The target was an integrase core domain protein from Mycoplasma capricolum, and the sequence used may represent only one domain of it.

Target sequence: MYKKTKITFENNILLDEVEKILNQNDILTFNLDSDSNSLVIGLKEHQIFSDALNILEKNNLQIKSIASLSINIDAIKR

Starting design, a minibinder of 91 residues: GAKYEDGLRVITKSEWKKGKKDPDLREELKRLAVKKVKEEKPKATEFYSHVIFSRDDKGKPEAKVIVDYYPNPDSPFYDFVEVPIPVEEDN

Here is the predicted structure of the unmutated complex.
Amino acid sequence: MYKKTKITFENNILLDEVEKILNQNDILTFNLDSDSNSLVIGLKEHQIFSDALNILEKNNLQIKSIASLSINIDAIKR
Amino acid sequence: GAKYEDGLRVITKSEWKKGKKDPDLREELKRLAVKKVKEEKPKATEFYSHVIFSRDDKGKPEAKVIVDYYPNPDSPFYDFVEVPIPVEEDN
């Protein structure tokens, strides 16, 4: 079960590179969307959202906006 | 002098431009934003924060503090709010 949050980046960001950085830091990624320059992160229990944002900014990834998404409870039944 | 409104620090466009490289400014912005959220969410715990310096859809400087927290002691997942920081022109 994950808390999903959509992160939109400034233009000219390579989403595959963003995904690599996040995954190297044990942060799940979903829904890479080059048209909107966004992706969705999934944070497990005990992962701190501000730490994910800090990782992105330390890697010179400029965040434009964020949007909270619903927790997918149905994933537990799989 | 620093200017404050509604319990938050008001920043200038010059401070906004340098904000990513100004840890003292970021710490003050975070501290004040977390204080405001704690007052509004008495059951919440484990507060963290991050400052974003960006531009709105019209290209104007925008600043906000993301405050993340656990909504109550039994919550397994964080939630967050955005605390807008006023940005004014330089004098």
């Amino acid at each position: 079960m994950y808390k999903k949050t959509k992160i939109t980046f400034e233009n000219n960001i390579l989403l595959d590179e963003v995904e690599k950085i996040l995954n190297q830091n044990d942060i799940l990624t979903f829904n890479l969307d080059s048209d909107s320059n966004s992706l969705v992160i999934g944070l497990k229990e005990h992962q701190i959202f501000s730490d994910a944002l800090n990782i992105l900014e330390k890697n010179n990834l400029q965040i434009k906006s964020i949007a909270s998404l619903s927790i997918n409870i149905d994933a537990i039944k799989r | 002098g620093a200017k404050y409104e509604d319990g938050l620090r008001v920043i200038t466009k010059s401070e906004w431009k340098k904000g990513k490289k100004d840890p003292d400014l970021r710490e003050e912005l975070k501290r004040l934003a977390v204080k405001k959220v704690k007052e509004e969410k008495p059951k919440a715990t484990e507060f963290y924060s991050h400052v974003i310096f960006s531009r709105d859809d019209k290209g104007k400087p925008e600043a906000k503090v993301i405050v993340d927290y656990y909504p109550n002691p039994d919550s397994p997942f964080y939630d967050f709010v955005e605390v807008p920081i006023p940005v004014e022109e330089d004098n």

The site centred on a hydrophobic patch formed by target F49 and L53, on a helix, and target I66, on a strand. Around it lay the target's polar helix residues S50, N54 and E57, its loop from K44 to I48, and its N-terminal segment from M1 to T5. The starting binder met this surface with three strands and a loop. Every structure and binding outcome described here was predicted by computation, and none was measured. Each trial made a single substitution in the baseline, meaning the best binder design up to that point.

In trial 1, introducing D to T at position 68 gave a large decline in predicted binding. From the binder's second strand, D68 had rested against target F49 and S50 and hydrogen bonded to both the backbone and the side chain of S50. With threonine, the binder could not be placed reliably on the target. A carboxylate suits the exposed backbone amides at the start of a helix, and a neutral, branched side chain probably could not replace it. D68 was retained.

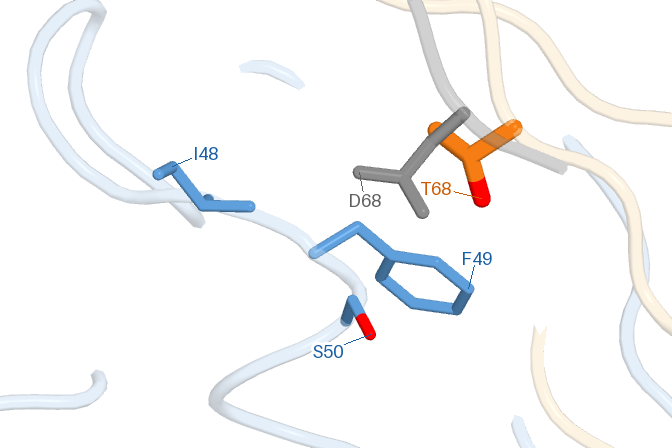
D to T at binder position 68, with the old side chain in gray, the new one in orange, and target I48, F49 and S50 in blue. Throughout, dashed lines are the polar contacts of just the one model drawn; the discussion ignores those that don't recur across predictions.

Introduced into the baseline in trial 2, Y to L at position 48 produced a large loss in predicted binding. Binder Y48, on the first strand, had lain against target I48, and the leucine variant yielded no dependable model of the complex. Since leucine is also hydrophobic, the result suggested a need for the reach or flat face of the ring. Tyrosine stayed.

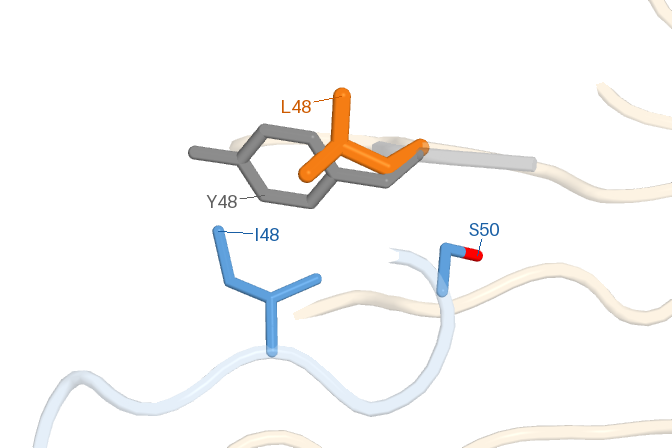
Y to L at binder position 48, shown with target I48 and S50.

Carrying Y to R at position 70, the binder in trial 3 was predicted to attach more firmly. Y70, in a loop, had only grazed target H46 and Q47, and arginine made no consistent contact in this model, so its own contacts did not explain the gain. Nearby, binder D68 gained contact with target I48 and a hydrogen bond to the backbone of target F49. A backbone hydrogen bond to target S50 passed from binder S49 to H50, while binder F77 and Y78 lost their packing against target Y2 and K3, respectively. This design became the baseline.

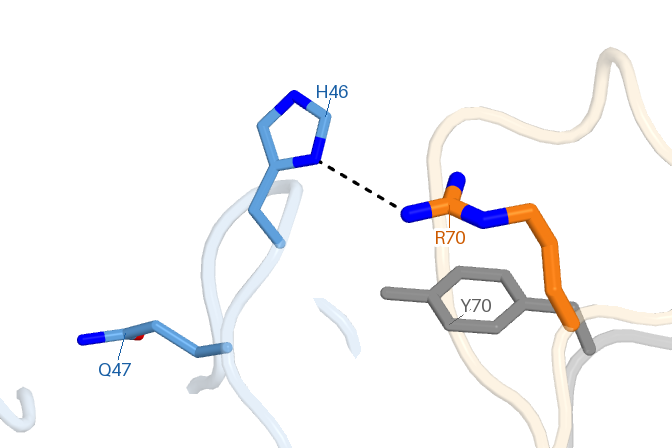
Y to R at binder position 70, shown with target H46 and Q47.

In trial 4, introducing F to N at position 80 brought a decline in predicted binding. F80, on the binder's third strand, had covered target T5, F49, I66 and S68, whereas asparagine only brushed F49. Binder F77 also lost contact with target M1, K3 and K44. The small polar amide was probably a poor cover for the hydrophobic patch, and F80 was kept.

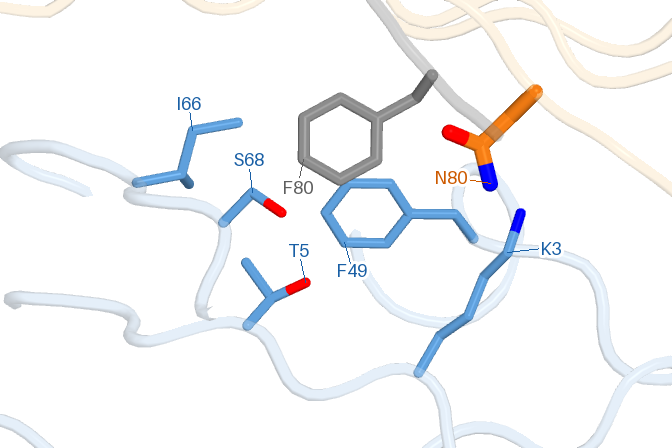
F to N at binder position 80, shown with target T5, F49, I66 and S68.

Made in the baseline in trial 5, F to W at position 77 produced a gain in predicted binding. In this loop position, tryptophan preserved the contacts of phenylalanine with target M1, K3, K44 and E45 and also reached target Y2. Binder P76 gained a backbone-to-backbone hydrogen bond with target H46, although binder F80 lost touch with target S68. The larger indole appeared to bridge the target's N-terminus and neighbouring loop more fully. W77 was carried forward.

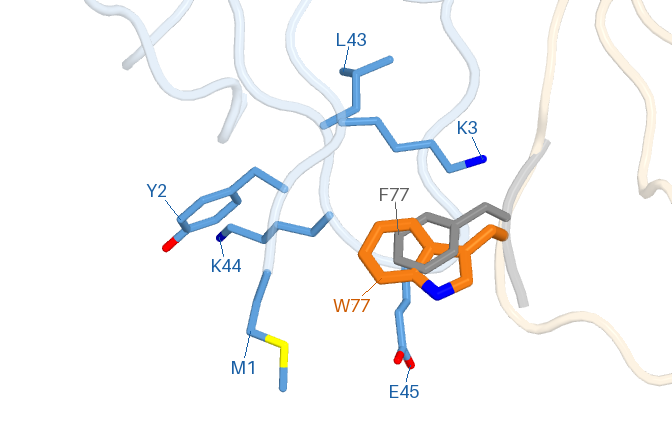
F to W at binder position 77, shown with target M1, Y2, K3, K44 and E45.

With Y to N at position 78, the binder in trial 6 was expected to attach far less firmly. The loop residue Y78 had started out near target K3, T5, L43 and F49, but in the current baseline it lay against target H46 and I48. Asparagine made only glancing contact with target K3. The binder shifted, and the backbone bond between its P76 and target H46 was lost, suggesting that the large ring had helped to seat the loop. The substitution was discarded.

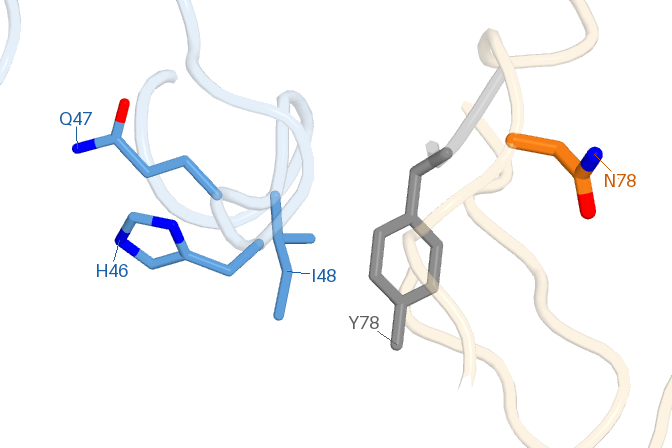
Y to N at binder position 78, shown with target H46, Q47 and I48.

In trial 7, introducing Y to W at position 78 gave essentially no shift in predicted binding. Tryptophan maintained the contacts with target H46 and I48, and its backbone formed a hydrogen bond to target K3. One large aromatic side chain apparently served as well as the other, and the baseline kept Y78.

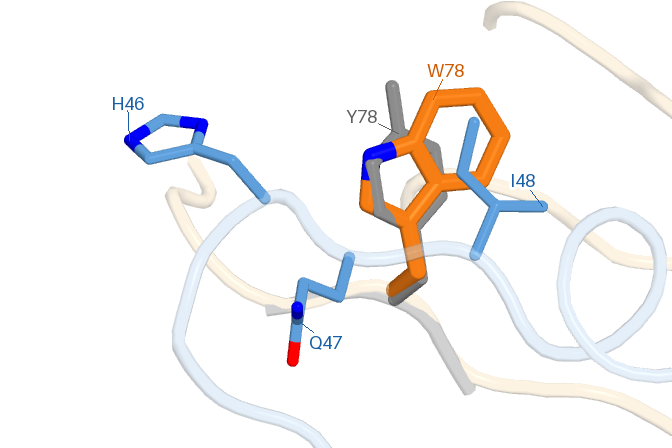
Y to W at binder position 78, shown with target H46, Q47 and I48.

Introduced into the baseline in trial 8, E to Q at position 82 produced a gain in computed binding. E82, on the third strand, had rested against target I66. Glutamine held that contact and added a hydrogen bond to the backbone of the same residue, plausibly because its amide can donate to a carbonyl, which a charged glutamate cannot. Binder D57 also formed a salt bridge with target K64, while the backbone of binder H50 lost its bond to target S50. Q82 joined R70 and W77 in the baseline.

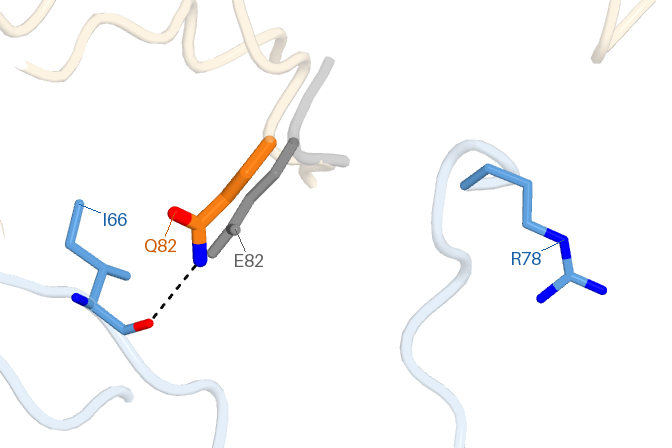
E to Q at binder position 82, shown with target I66 and R78.

Carrying Y to I at position 78, the binder in trial 9 was predicted to hold the target much less firmly. Isoleucine gave up the contacts with target H46 and I48 and only skimmed target K3 and E45. As the binder moved, target H46 lost its backbone bond with binder P76 and a hydrogen bond that binder R70 made in the current baseline. Hydrophobicity without a broad ring seemed insufficient, and Y78 remained.

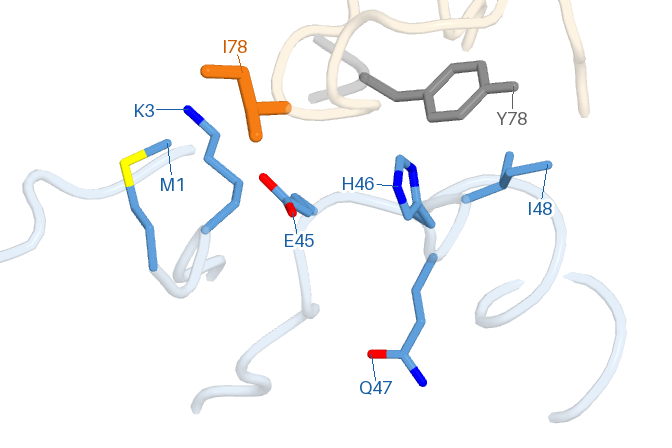
Y to I at binder position 78, shown with target K3, E45, H46 and I48.

In trial 10, introducing Y to K at position 78 led to a steep decline in predicted binding. The packing against target H46 and I48 disappeared, leaving lysine with only a backbone hydrogen bond to target K3. The binder shifted and its W77 moved onto the vacated surface, losing target M1. A flexible, charged chain presumably could not hold the loop in register, and the baseline was unchanged.

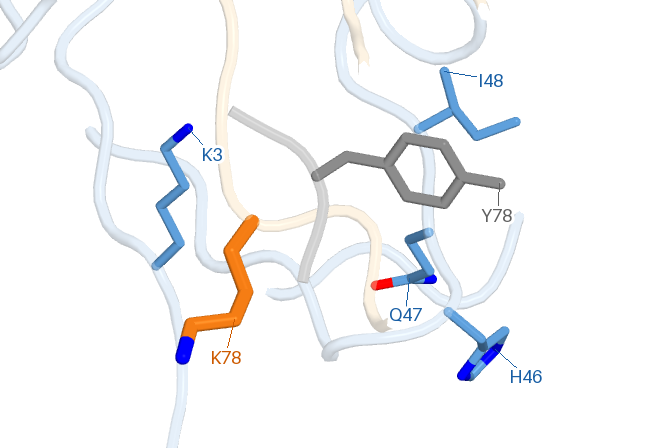
Y to K at binder position 78, shown with target K3, H46, Q47 and I48.

Placed in the baseline in trial 11, Q to N at position 82 produced a large loss in modelled binding. Asparagine made neither the hydrogen bond nor the packing contact with target I66 and only grazed target I73. The links from binder K20 to target Q62 and from binder D57 to target K64 also broke. Shortened by one methylene, the amide probably could not reach the target backbone. Q82 was retained.

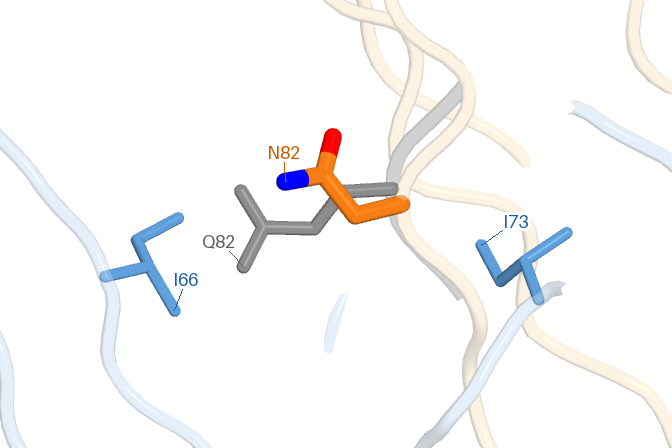
Q to N at binder position 82, shown with target I66 and I73.

Bearing P to W at position 84, the binder in trial 12 was expected to attach with about equal firmness. Neither residue made lasting contact with the target from this part of the third strand, so the added bulk apparently found nothing to engage. A new hydrogen bond from the backbone of binder R55 to target E10 brought no evident benefit, and P84 stayed.

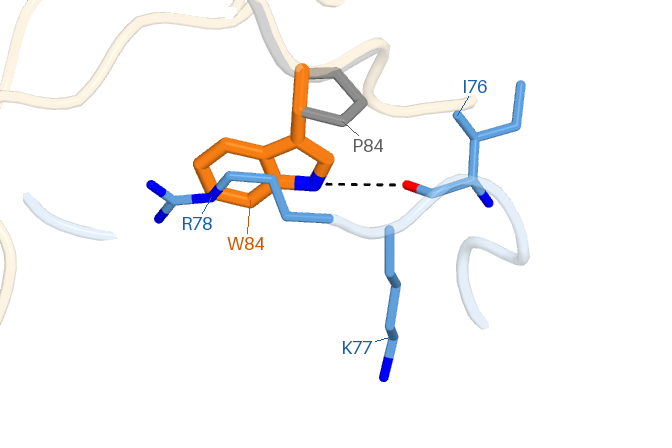
P to W at binder position 84, shown with target I76, K77 and R78.

In trial 13, introducing F to K at position 80 gave a decline in computed binding. Lysine still lay along target T5 and F49, hydrogen bonded to T5 and reached target L69, but it lost target I66. The binder shifted, separating its Q82 from target I66 and its D57 from target K64. New peripheral contacts with target I71 and I73 apparently did not make up for removing the ring from the hydrophobic patch. F80 was kept.

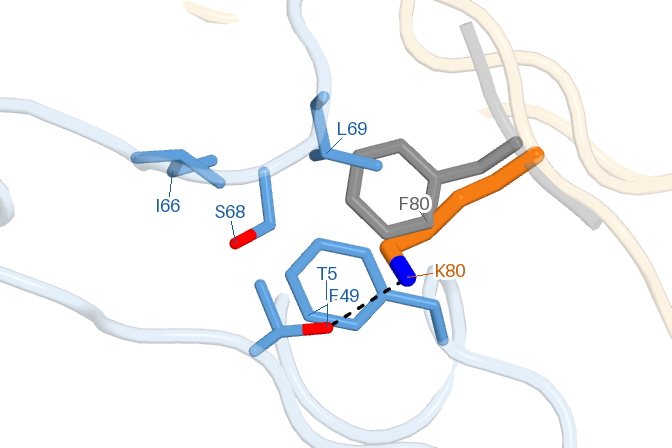
F to K at binder position 80, shown with target T5, F49, I66 and L69.

Introduced into the baseline in trial 14, H to F at position 50 produced little net change in predicted binding. From the first strand, both rings lay across target S50, L53, N54 and E57, but only histidine hydrogen bonded to E57. Either that bond contributed little or the more hydrophobic ring offset its loss. The baseline kept H50.

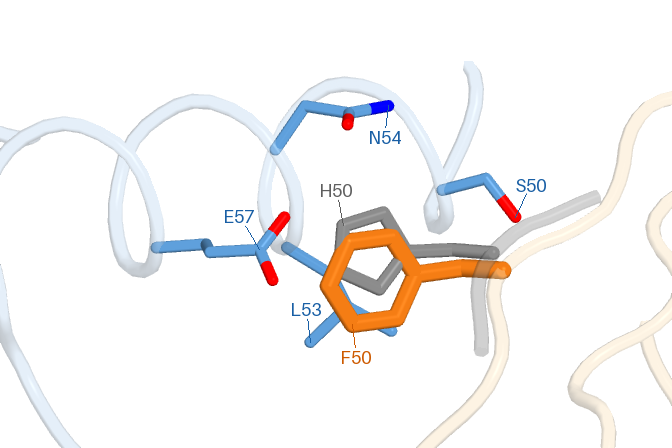
H to F at binder position 50, shown with target S50, L53, N54 and E57.

Carrying Y to H at position 78, the binder in trial 15 was predicted to attach far less firmly. Where tyrosine had met target H46 and I48, histidine found no stable partner. The binder slid, its W77 took over that surface, and its R70 and P76 lost hydrogen bonds to target H46. Although aromatic, the imidazole was probably too small or too polar for this place, and it was not adopted.

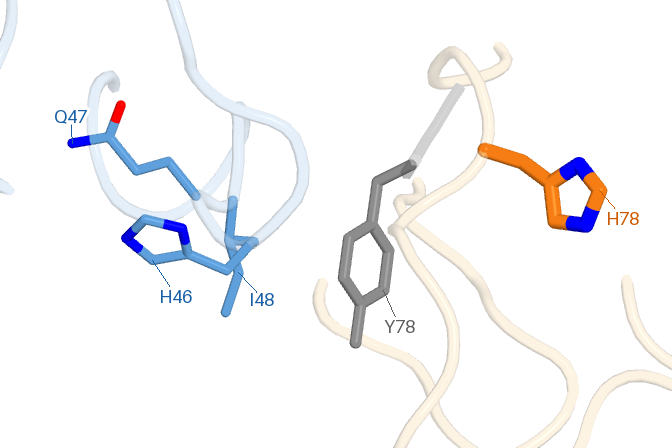
Y to H at binder position 78, shown with target H46, Q47 and I48.

In trial 16, introducing P to H at position 76 gave no appreciable shift in modelled binding. Histidine preserved this loop position's contact with target E45, but the hydrogen bonds to target H46 from its backbone and from binder R70 were lost. A new salt bridge between binder E40 and target R78 may have compensated, or those bonds may have mattered little on their own. P76 remained.

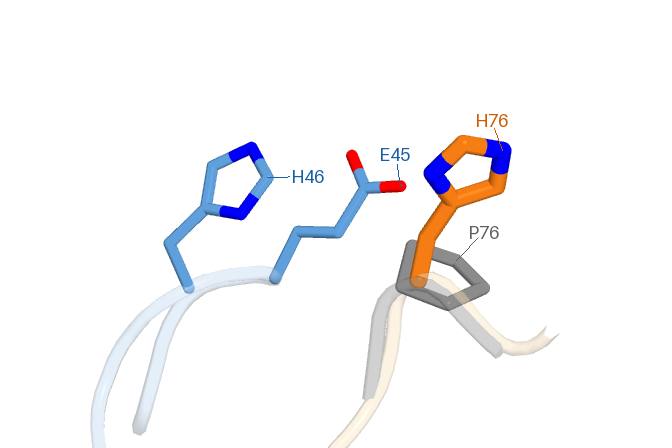
P to H at binder position 76, shown with target E45 and H46.

Made in the baseline in trial 17, W to Y at position 77 produced a loss in predicted binding. Tyrosine still contacted target K3, K44 and E45, but it exchanged the packing against target M1 and Y2 for a hydrogen bond to the M1 backbone. Broad coverage of the target's N-terminus seemed to be worth more than this polar contact, and W77 was retained.

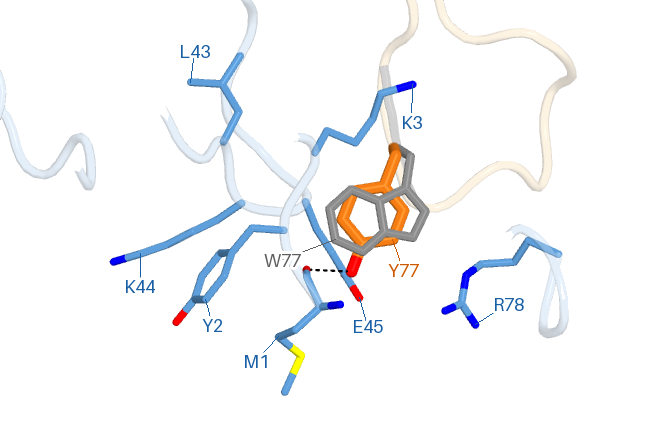
W to Y at binder position 77, shown with target M1, Y2, K3, K44 and E45.

With Q to F at position 82, the binder in trial 18 was expected to hold the target much less firmly. Phenylalanine lay against target F49 and I66 but could not hydrogen bond to the backbone as glutamine had. Binder K20, D57 and I66 also lost their respective contacts with target Q62, K64 and I66. The bulky ring may have disturbed this edge of the interface, and Q82 stayed.

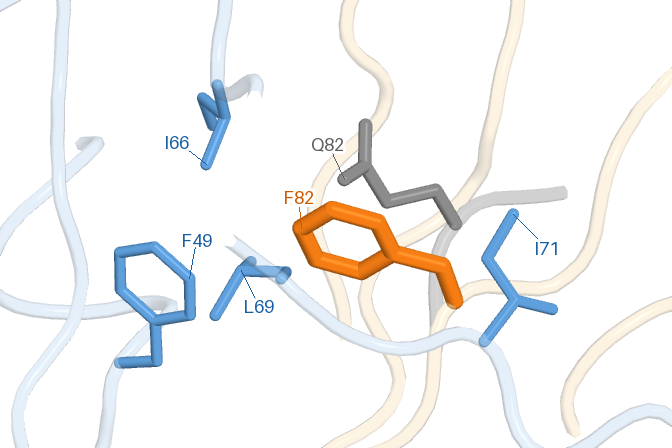
Q to F at binder position 82, shown with target F49, I66, L69 and I71.

In trial 19, introducing Y to W at position 78, now in a baseline containing Q82, left predicted binding about the same. Tryptophan again covered target H46 and I48 and added a hydrogen bond from its backbone to target K3, while binder R70 lost its bond to target H46. This supported the inference that either large ring could seat the loop. Y78 was kept.

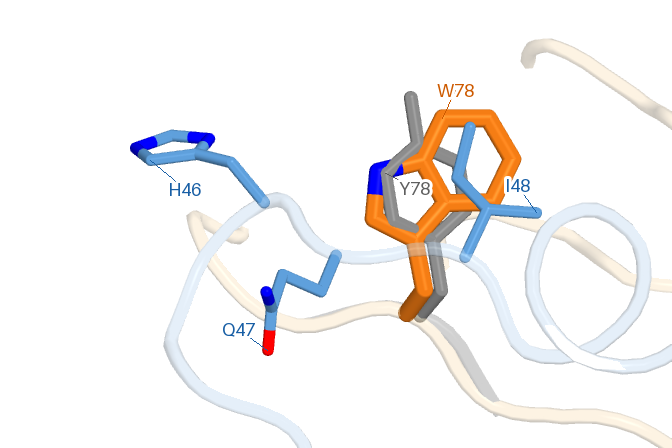
Y to W at binder position 78, shown with target H46, Q47 and I48.

The best design overall combined Y to R at position 70, F to W at position 77 and E to Q at position 82. Its predicted binding was far better than that of the starting design, and its interface was modelled with confidence.

Final design: GAKYEDGLRVITKSEWKKGKKDPDLREELKRLAVKKVKEEKPKATEFYSHVIFSRDDKGKPEAKVIVDYRPNPDSPWYDFVQVPIPVEEDN

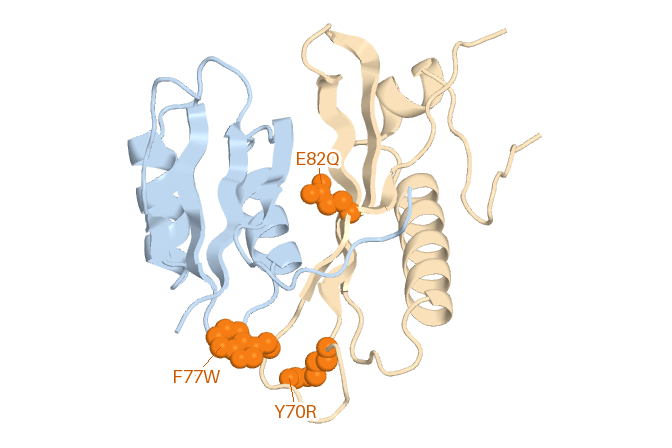
The whole final complex, with the target in pale blue, the binder in pale orange and the side chains that differ from the start as orange spheres.

Taken together, the predictions favored a binder that covered the target's hydrophobic patch and made well-placed hydrogen bonds to the backbone around it. Binder I66 and F80 covered the patch at target F49, L53 and I66, and phenylalanine at position 80 outperformed both asparagine and lysine. The preferred polar anchors were aspartate at position 68, facing target F49 and S50, and glutamine at position 82, long enough to bond to the backbone of target I66. Large aromatic side chains were favored against the target's N-terminus and loop: tryptophan at position 77, tyrosine or tryptophan at 78, and tyrosine at 48. Arginine was preferred to tyrosine at position 70, although the reason remained unclear.

Binder position 50 accepted either histidine or phenylalanine, and the substitutions tried at 76 and 84 made little predicted difference. The predictions weighed most heavily against threonine at 68, leucine at 48, a shorter amide or a phenyl ring at 82, and side chains lacking a large aromatic ring at 78.